Nanobody recognition of a bacterial DUF1108 family protein

The surface covered by the nanobody lay where β-strands of the target, a bacterial DUF1108 family protein, met a helix. It offered exposed strand backbone and hydrophobic side chains, bordered by acidic groups. All structures and binding outcomes described here were predicted by computer, and none was measured.

Target sequence: MYYKTDDVCQKIINVDGFDFRLRVKKRAYSVEIVVLDHEGNSIDGILVSDENDLYTALDILKQSIYEWIGY

Starting nanobody: QVQLQESGGGLVQAGSSLRLACAATGSTSSINKMGWYRQAPGKQRGMVAIIKRGGSTNYADSVKGRFTISRDNAKNTVYLQMNSLKPEDTATYYCHALSLIRSGGFWEIEYYWGQGTQVTVSS

In silico complex, binder last:
């Protein structure tokens, strides 16, 4: 996936009836991935410098979403 | 930073058991998952067993039912119990760790490898 330094991509995702915002921002040498709640508060975030780590990073953030929900 | 030290390898006959250990030192609270990979001569390094911080495990199909990964949190040590060993299990076994480092409000991923321990299974 191509990003410019000032590009930000966002997607709303629904997990167990709760809306979250997944924000992806390209930095000079890394990609910033943040999960926000429906009010825009940051739940957690991770910097990824190797694109081969993107799925691992998303799995880590998914764990943070489940912890936020409280099960 | 994390240092990994493997032990427990050796030469055994088919059908035997071995228990590998990997002791982690340093910033061990940062470890998100640990596991074992192996590499035989002429082959690519492949996953054998992984255990995540939350306790969930994953195994390569070739070892399911024979190998068990476990963790002792008090010792920061991961074990691989290898039962019913076969000649095709012969390989160098490497301990692997994935760590999450907190920097500026973000996690960053770091990988660590042990030096490897030889397991040789004769028929």
């Amino acid at each position: 996936m191509y990003y410019k330094t000032d590009d930000v991509c966002q997607k709303i995702i629904n997990v167990d009836g709760f809306d979250f915002r997944l924000r992806v921002k390209k930095r000079a040498y890394s990609v910033e991935i943040v999960v926000l709640d429906h009010e825009g508060n940051s739940i957690d975030g991770i910097l990824v410098s190797d694109e081969n780590d993107l799925y691992t990073a998303l799995d880590i953030l998914k764990q943070s979403i489940y912890e936020w929900i409280g099960y | 930073q994390v240092q990994l030290q493997e032990s427990g390898g050796g030469l055994v006959q088919a059908g035997s058991s071995l228990r590998l250990a990997c002791a982690a030192t340093g910033s061990t609270s940062s470890i998100n998952k640990m596991g074992w990979y192996r590499q035989a001569p002429g082959k690519q390094r492949g996953m054998v067993a992984i255990i995540k911080r939350g306790g969930s495990t994953n195994y390569a199909d070739s070892v399911k039912g024979r190998f068990t990964i476990s963790r002792d949190n008090a010792k920061n040590t991961v074990y691989l119990q290898m039962n019913s060993l076969k000649p095709e299990d012969t390989a160098t076994y490497y301990c692997h760790a994935l760590s999450l480092i907190r920097s500026g409000g973000f996690w960053e991923i770091e990988y660590y490898w042990g030096q490897g321990t030889q397991v040789t299974v004769s028929s």

Residues are numbered sequentially along each chain, without an antibody numbering scheme. In the starting model, the binder's CDR3 loop ran along the target strand from Asp44 to Leu47 and reached helix residues Asp53 and Ile60. Salt bridges joined binder Arg102 to target Asp44 and binder Lys52, in CDR2, to target Asp59. Each variant was made from the running best and compared with it.

1. The CDR3 swap Y111I was predicted to destabilize the complex severely. Binder Tyr111 had rested against target Asp53 and hydrogen-bonded to it, whereas the variant could not be placed reliably on the target. Isoleucine has neither a ring nor a side-chain donor, which probably made it a poor neighbour for the carboxylate. The starting design was retained.

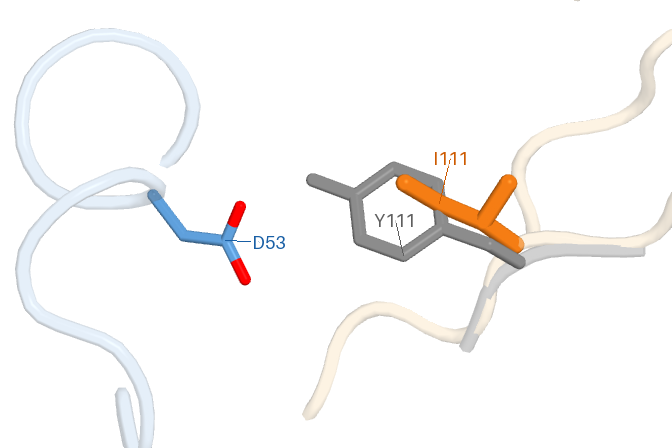
Y111I beside target Asp53, with the variant laid onto the earlier pose; in close-ups the old side chain is gray, the new one orange and target residues blue. Each close-up shows one of several predicted models, with close polar atoms joined by dashes; the text goes by what most predictions agree on, which may be fewer bonds.

2. F106L, also in CDR3, was expected to enhance affinity. Binder Phe106 had lain across target Glu32, Val34, Gly45, Ile46 and Leu47, and leucine kept all of these except Val34. A smaller, more flexible hydrophobic group may have fitted the strand surface more comfortably, although no new contact accounted for the gain. This became the running best.

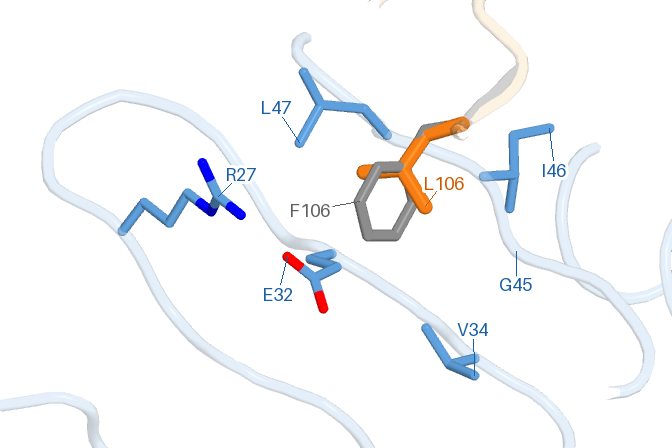
F106L with target Glu32, Val34 and Gly45 to Leu47.

3. With L106K at the same position, the nanobody was a much poorer predicted binder. Leucine's contacts with the target strands gave way to an uncertain binding mode. Lysine might in principle have paired with target Glu32, but the cost of bringing a charge onto a partly hydrophobic patch apparently prevailed. Leu106 stayed.

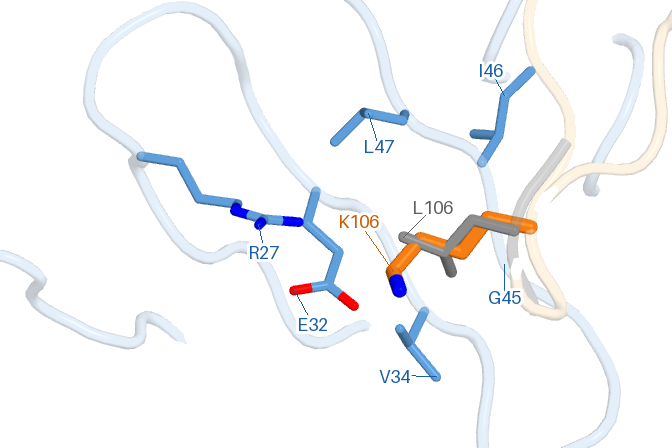
L106K with target Arg27, Glu32, Val34 and Gly45 to Leu47.

4. L106D was expected to reduce affinity sharply, and no dependable arrangement of the complex emerged. Aspartate offered little nonpolar surface for target Ile46 and Leu47 and could have been repelled by target Glu32. Since both charges fared badly, hydrophobic character seemed important here, and leucine was again kept.

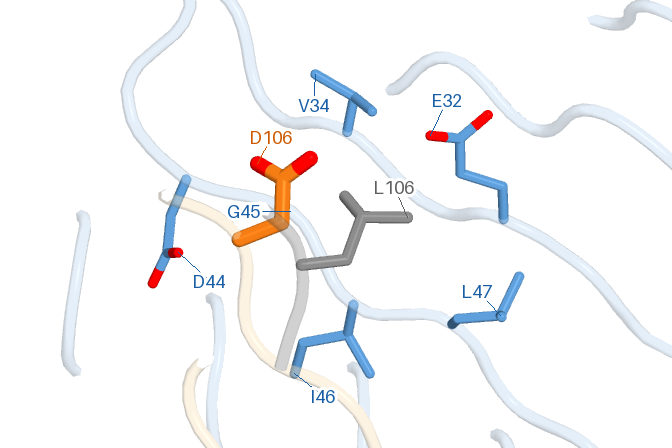
L106D with target Glu32, Val34 and Asp44 to Leu47.

5. The CDR3 swap I109V gave a far poorer predicted binder. Binder Ile109 had sat between target Ile46 on the strand and Asp53, Thr56, Ala57 and Ile60 on the helix; with valine, the position of the nanobody was unresolved. Removing just one carbon may have left this junction underfilled. The swap was dropped.

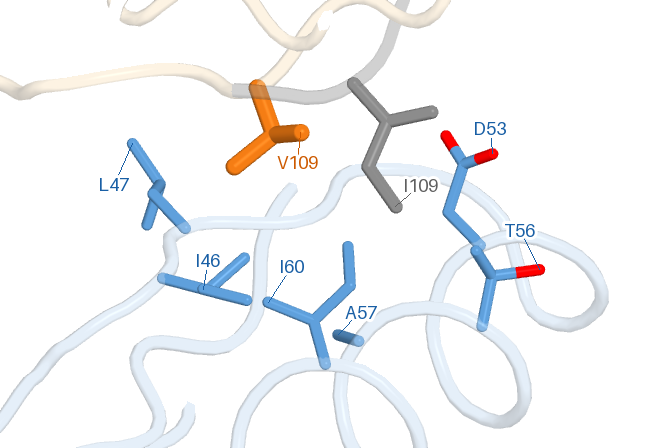
I109V among target Ile46, Leu47, Asp53, Thr56, Ala57 and Ile60.

6. W107Y, in CDR3, was predicted to stabilize the complex. Tyrosine preserved the backbone hydrogen bonds to target Gly45 and Leu47 but lost tryptophan's hydrogen bond to Asp44 and its contact with Ile46. Binder Arg102 also gave up its salt bridge to target Asp44, and binder Leu106 withdrew from target Ile46. These losses left the improvement unexplained. The variant became the running best.

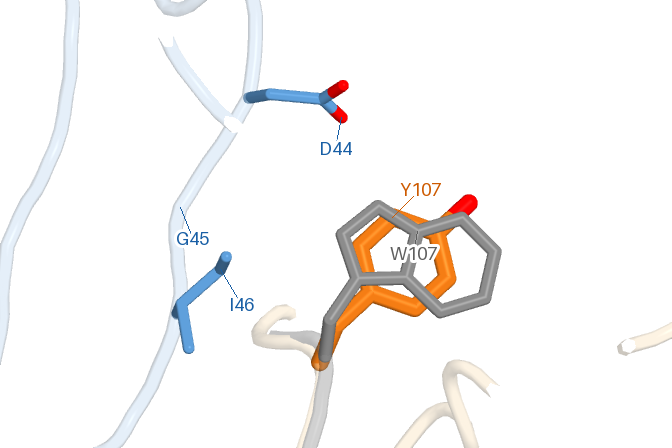
W107Y beside target Asp44, Gly45 and Ile46.

7. Introducing Y111H in CDR3 produced a better predicted binder. Like tyrosine, histidine lay against target Asp53 and hydrogen-bonded to it. Binder Ile109 gained contact with Asp53, while binder Leu98 lost contact with target Ile60. The smaller ring may have let the loop settle closer while supplying the donor that isoleucine had lacked. His111 was carried forward.

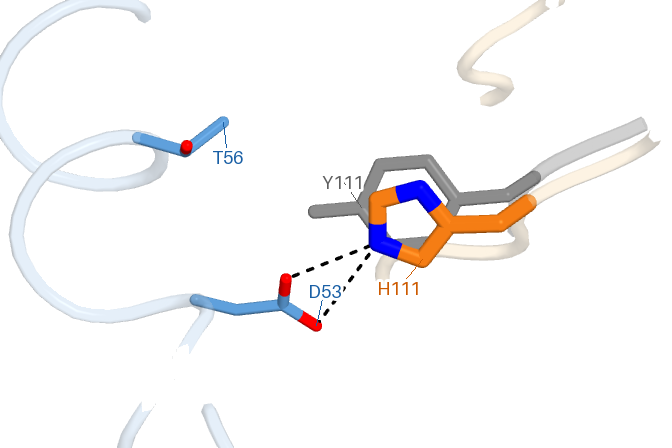
Y111H with target Asp53 and Thr56.

8. The CDR2 swap R53K left predicted affinity essentially unchanged. Binder Arg53 had formed a salt bridge with target Glu67, whereas lysine made no persistent contact. That ion pair probably contributed little, as is common when charges can be solvated by water instead. The running best kept arginine.

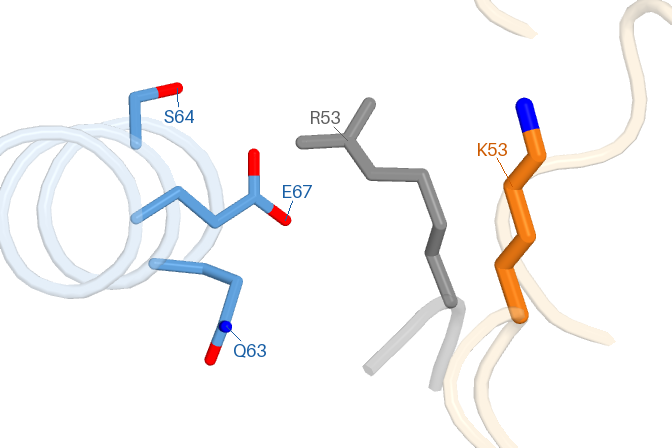
R53K near target Gln63, Ser64 and Glu67.

9. Together, N32Y and K33L in CDR1, G54D in CDR2 and S103P in CDR3 were expected to enhance affinity. Binder Asn32 had contacted only target Ile60; tyrosine lay against Ile60 and Gln63 and hydrogen-bonded to Asp59 and Gln63. Binder position 33 lost a faint contact with target Thr56, position 54 still grazed target Gln63, and position 103 remained without a lasting partner. Elsewhere, binder Arg102 regained its salt bridge to target Asp44, and binder Tyr107 met target Ile46 and Ile60. Tyr32 was a plausible contributor, but no swap was tested alone. All four entered the running best.

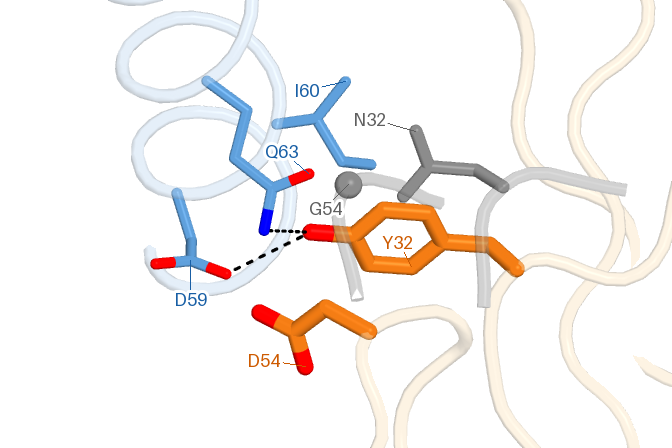
N32Y and G54D with target Asp59, Ile60 and Gln63.

10. Combining Y32D in CDR1 with L106Q, Y107W and I109F in CDR3 was predicted to destabilize the complex greatly. The variant had no trustworthy orientation on the target. Aspartate replaced binder Tyr32 near acidic target Asp59, glutamine made position 106 polar, and phenylalanine may have crowded the space between target Ile46 and Ile60. Tryptophan had been accommodated at binder position 107 earlier. The effects could not be separated, and none of the swaps was kept.

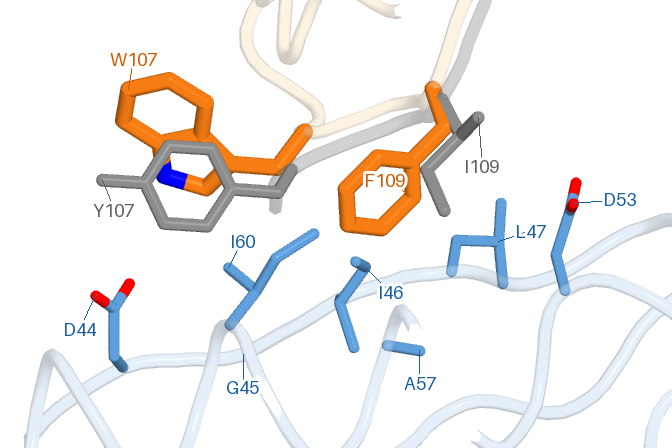
Y107W and I109F, with the variant laid onto the earlier pose, near target Asp44 to Leu47, Asp53, Ala57 and Ile60.

11. D54N, in CDR2, made about as good a predicted binder as the running best. Aspartate and asparagine both merely brushed target Gln63, suggesting that charge mattered little at this peripheral position. The binder retained Asp54.

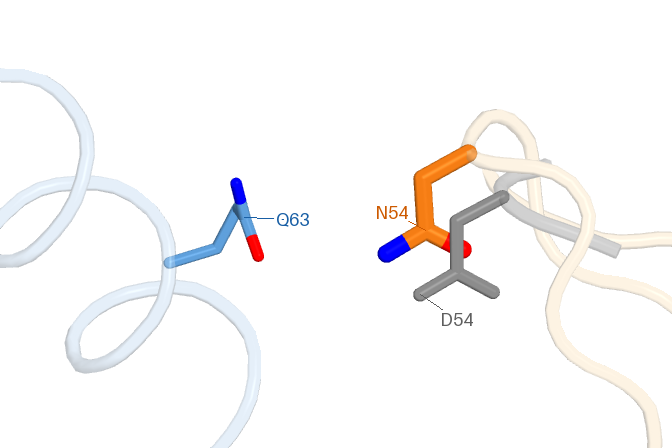
D54N beside target Gln63.

12. The CDR3 swap L106G was expected to reduce affinity markedly. Binder Leu106 had rested on target Glu32 and Gly45; glycine kept only a glancing contact with Gly45, and the nanobody shifted on the target. Removing the side chain probably both uncovered the patch and loosened the loop. Leucine remained.

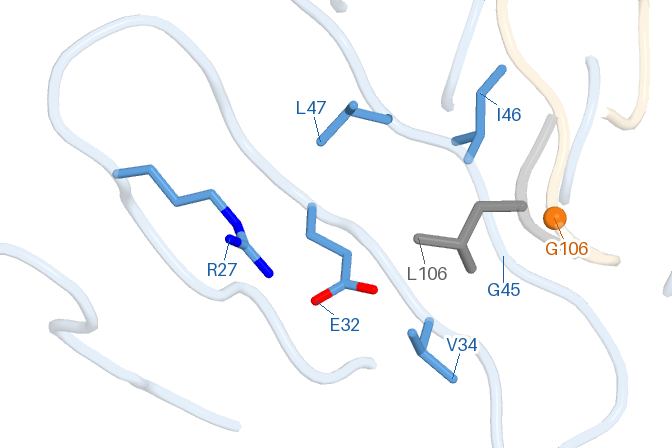
L106G with target Arg27, Glu32, Val34 and Gly45 to Leu47.

13. Y107D, in CDR3, was predicted to destabilize the complex strongly. The backbone hydrogen bonds to target Gly45 and Leu47 survived, as did contact with Ile46, but contact with Ile60 disappeared and the new carboxylate lay close to target Asp44. Repulsion and the missing ring probably outweighed the intact strand pairing. The binder kept Tyr107.

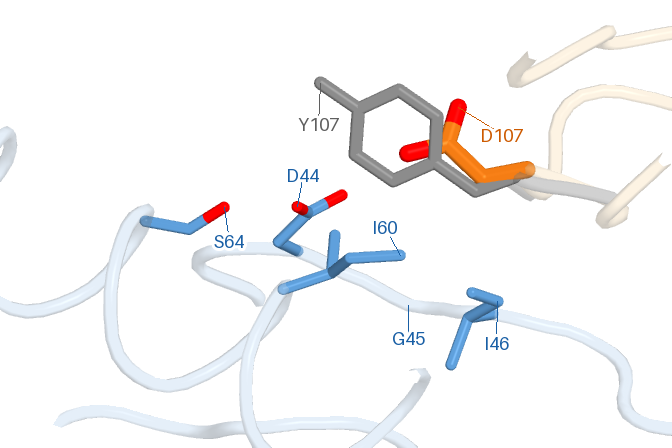
Y107D with target Asp44, Gly45, Ile46, Ile60 and Ser64.

14. L98H, near the start of CDR3, yielded a much poorer predicted binder. Binder Leu98 had only skimmed target Thr56, and histidine made fuller contact with it. The added contact did not explain the result; a rigid, polar ring may have disturbed the support that leucine gave the loop. The swap was discarded.

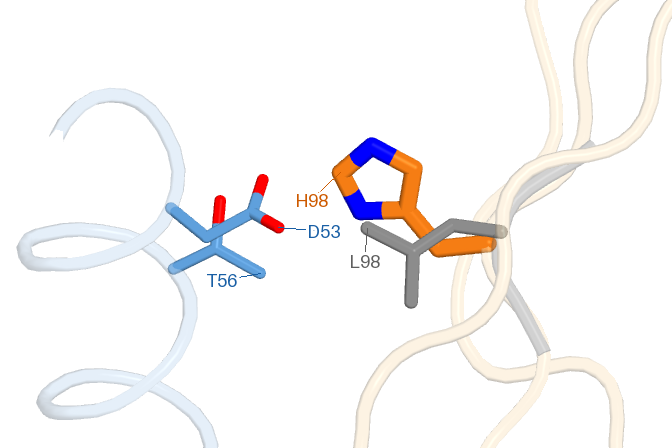
L98H near target Asp53 and Thr56.

15. At the same position, L98S was expected to reduce affinity, though less drastically than histidine. Serine made no sustained contact with the target, while binder Tyr32 gained contact with target Thr56. Losses with both a small and a large polar residue suggested a structural role for the hydrophobic Leu98, which was retained.

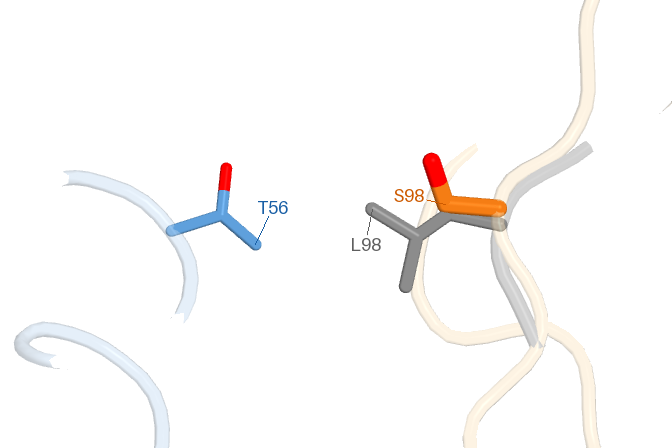
L98S beside target Thr56.

16. The CDR3 swap L106P was predicted to destabilize the complex substantially. Proline lost leucine's contact with target Glu32, kept Gly45 and added Ile46 and Leu47. Although nonpolar, it has a short reach and restricts the backbone, which may have strained the strand pairing of neighbouring binder Tyr107. The running best was unchanged.

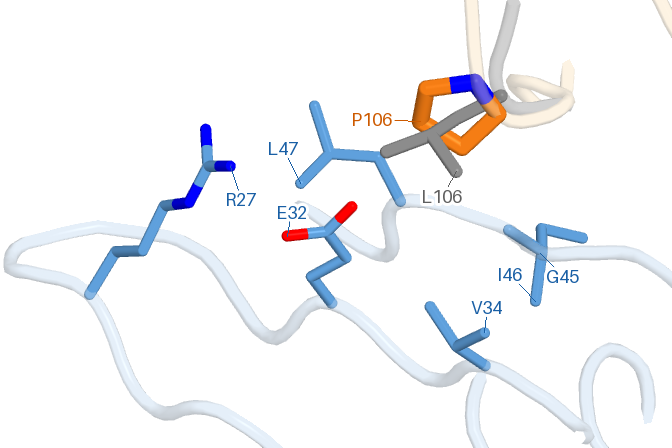
L106P with target Arg27, Glu32, Val34 and Gly45 to Leu47.

The overall best was variant 9, which differed from the start by N32Y, K33L, G54D, S103P, F106L, W107Y and Y111H. It was a far better predicted binder than the starting nanobody, although confidence in its modelled interface was only moderate.

Final nanobody: QVQLQESGGGLVQAGSSLRLACAATGSTSSIYLMGWYRQAPGKQRGMVAIIKRDGSTNYADSVKGRFTISRDNAKNTVYLQMNSLKPEDTATYYCHALSLIRPGGLYEIEHYWGQGTQVTVSS

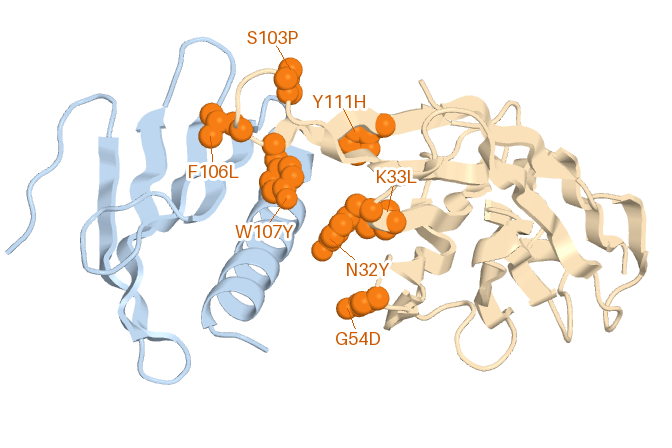
The final complex, with the target pale blue, the binder pale orange and side chains that differ from the start shown as orange spheres.

The predictions favored a CDR3 paired through its backbone with target Gly45 and Leu47 and supported by well-fitted side chains. At binder position 106 they preferred leucine, over target Glu32 and Gly45; at 107, an aromatic ring, with tyrosine ahead of tryptophan; and at 109, isoleucine between target Ile46 and Ile60. Position 111 did best with a hydrogen-bonding ring, especially histidine, facing target Asp53, and position 98 with leucine despite its slight contact.

Around this core, the best model placed binder Tyr32 and Leu100 against the target helix, binder Glu108 against target Leu47, and binder Lys52 and Arg102 opposite target Asp59 and Asp44, although none of these was tested singly. Conservative swaps at binder positions 53 and 54 mattered little. The predictions argued against charge, glycine or proline at binder position 106, an acid at 107, shortening of Ile109, isoleucine at 111 and polar replacements for Leu98.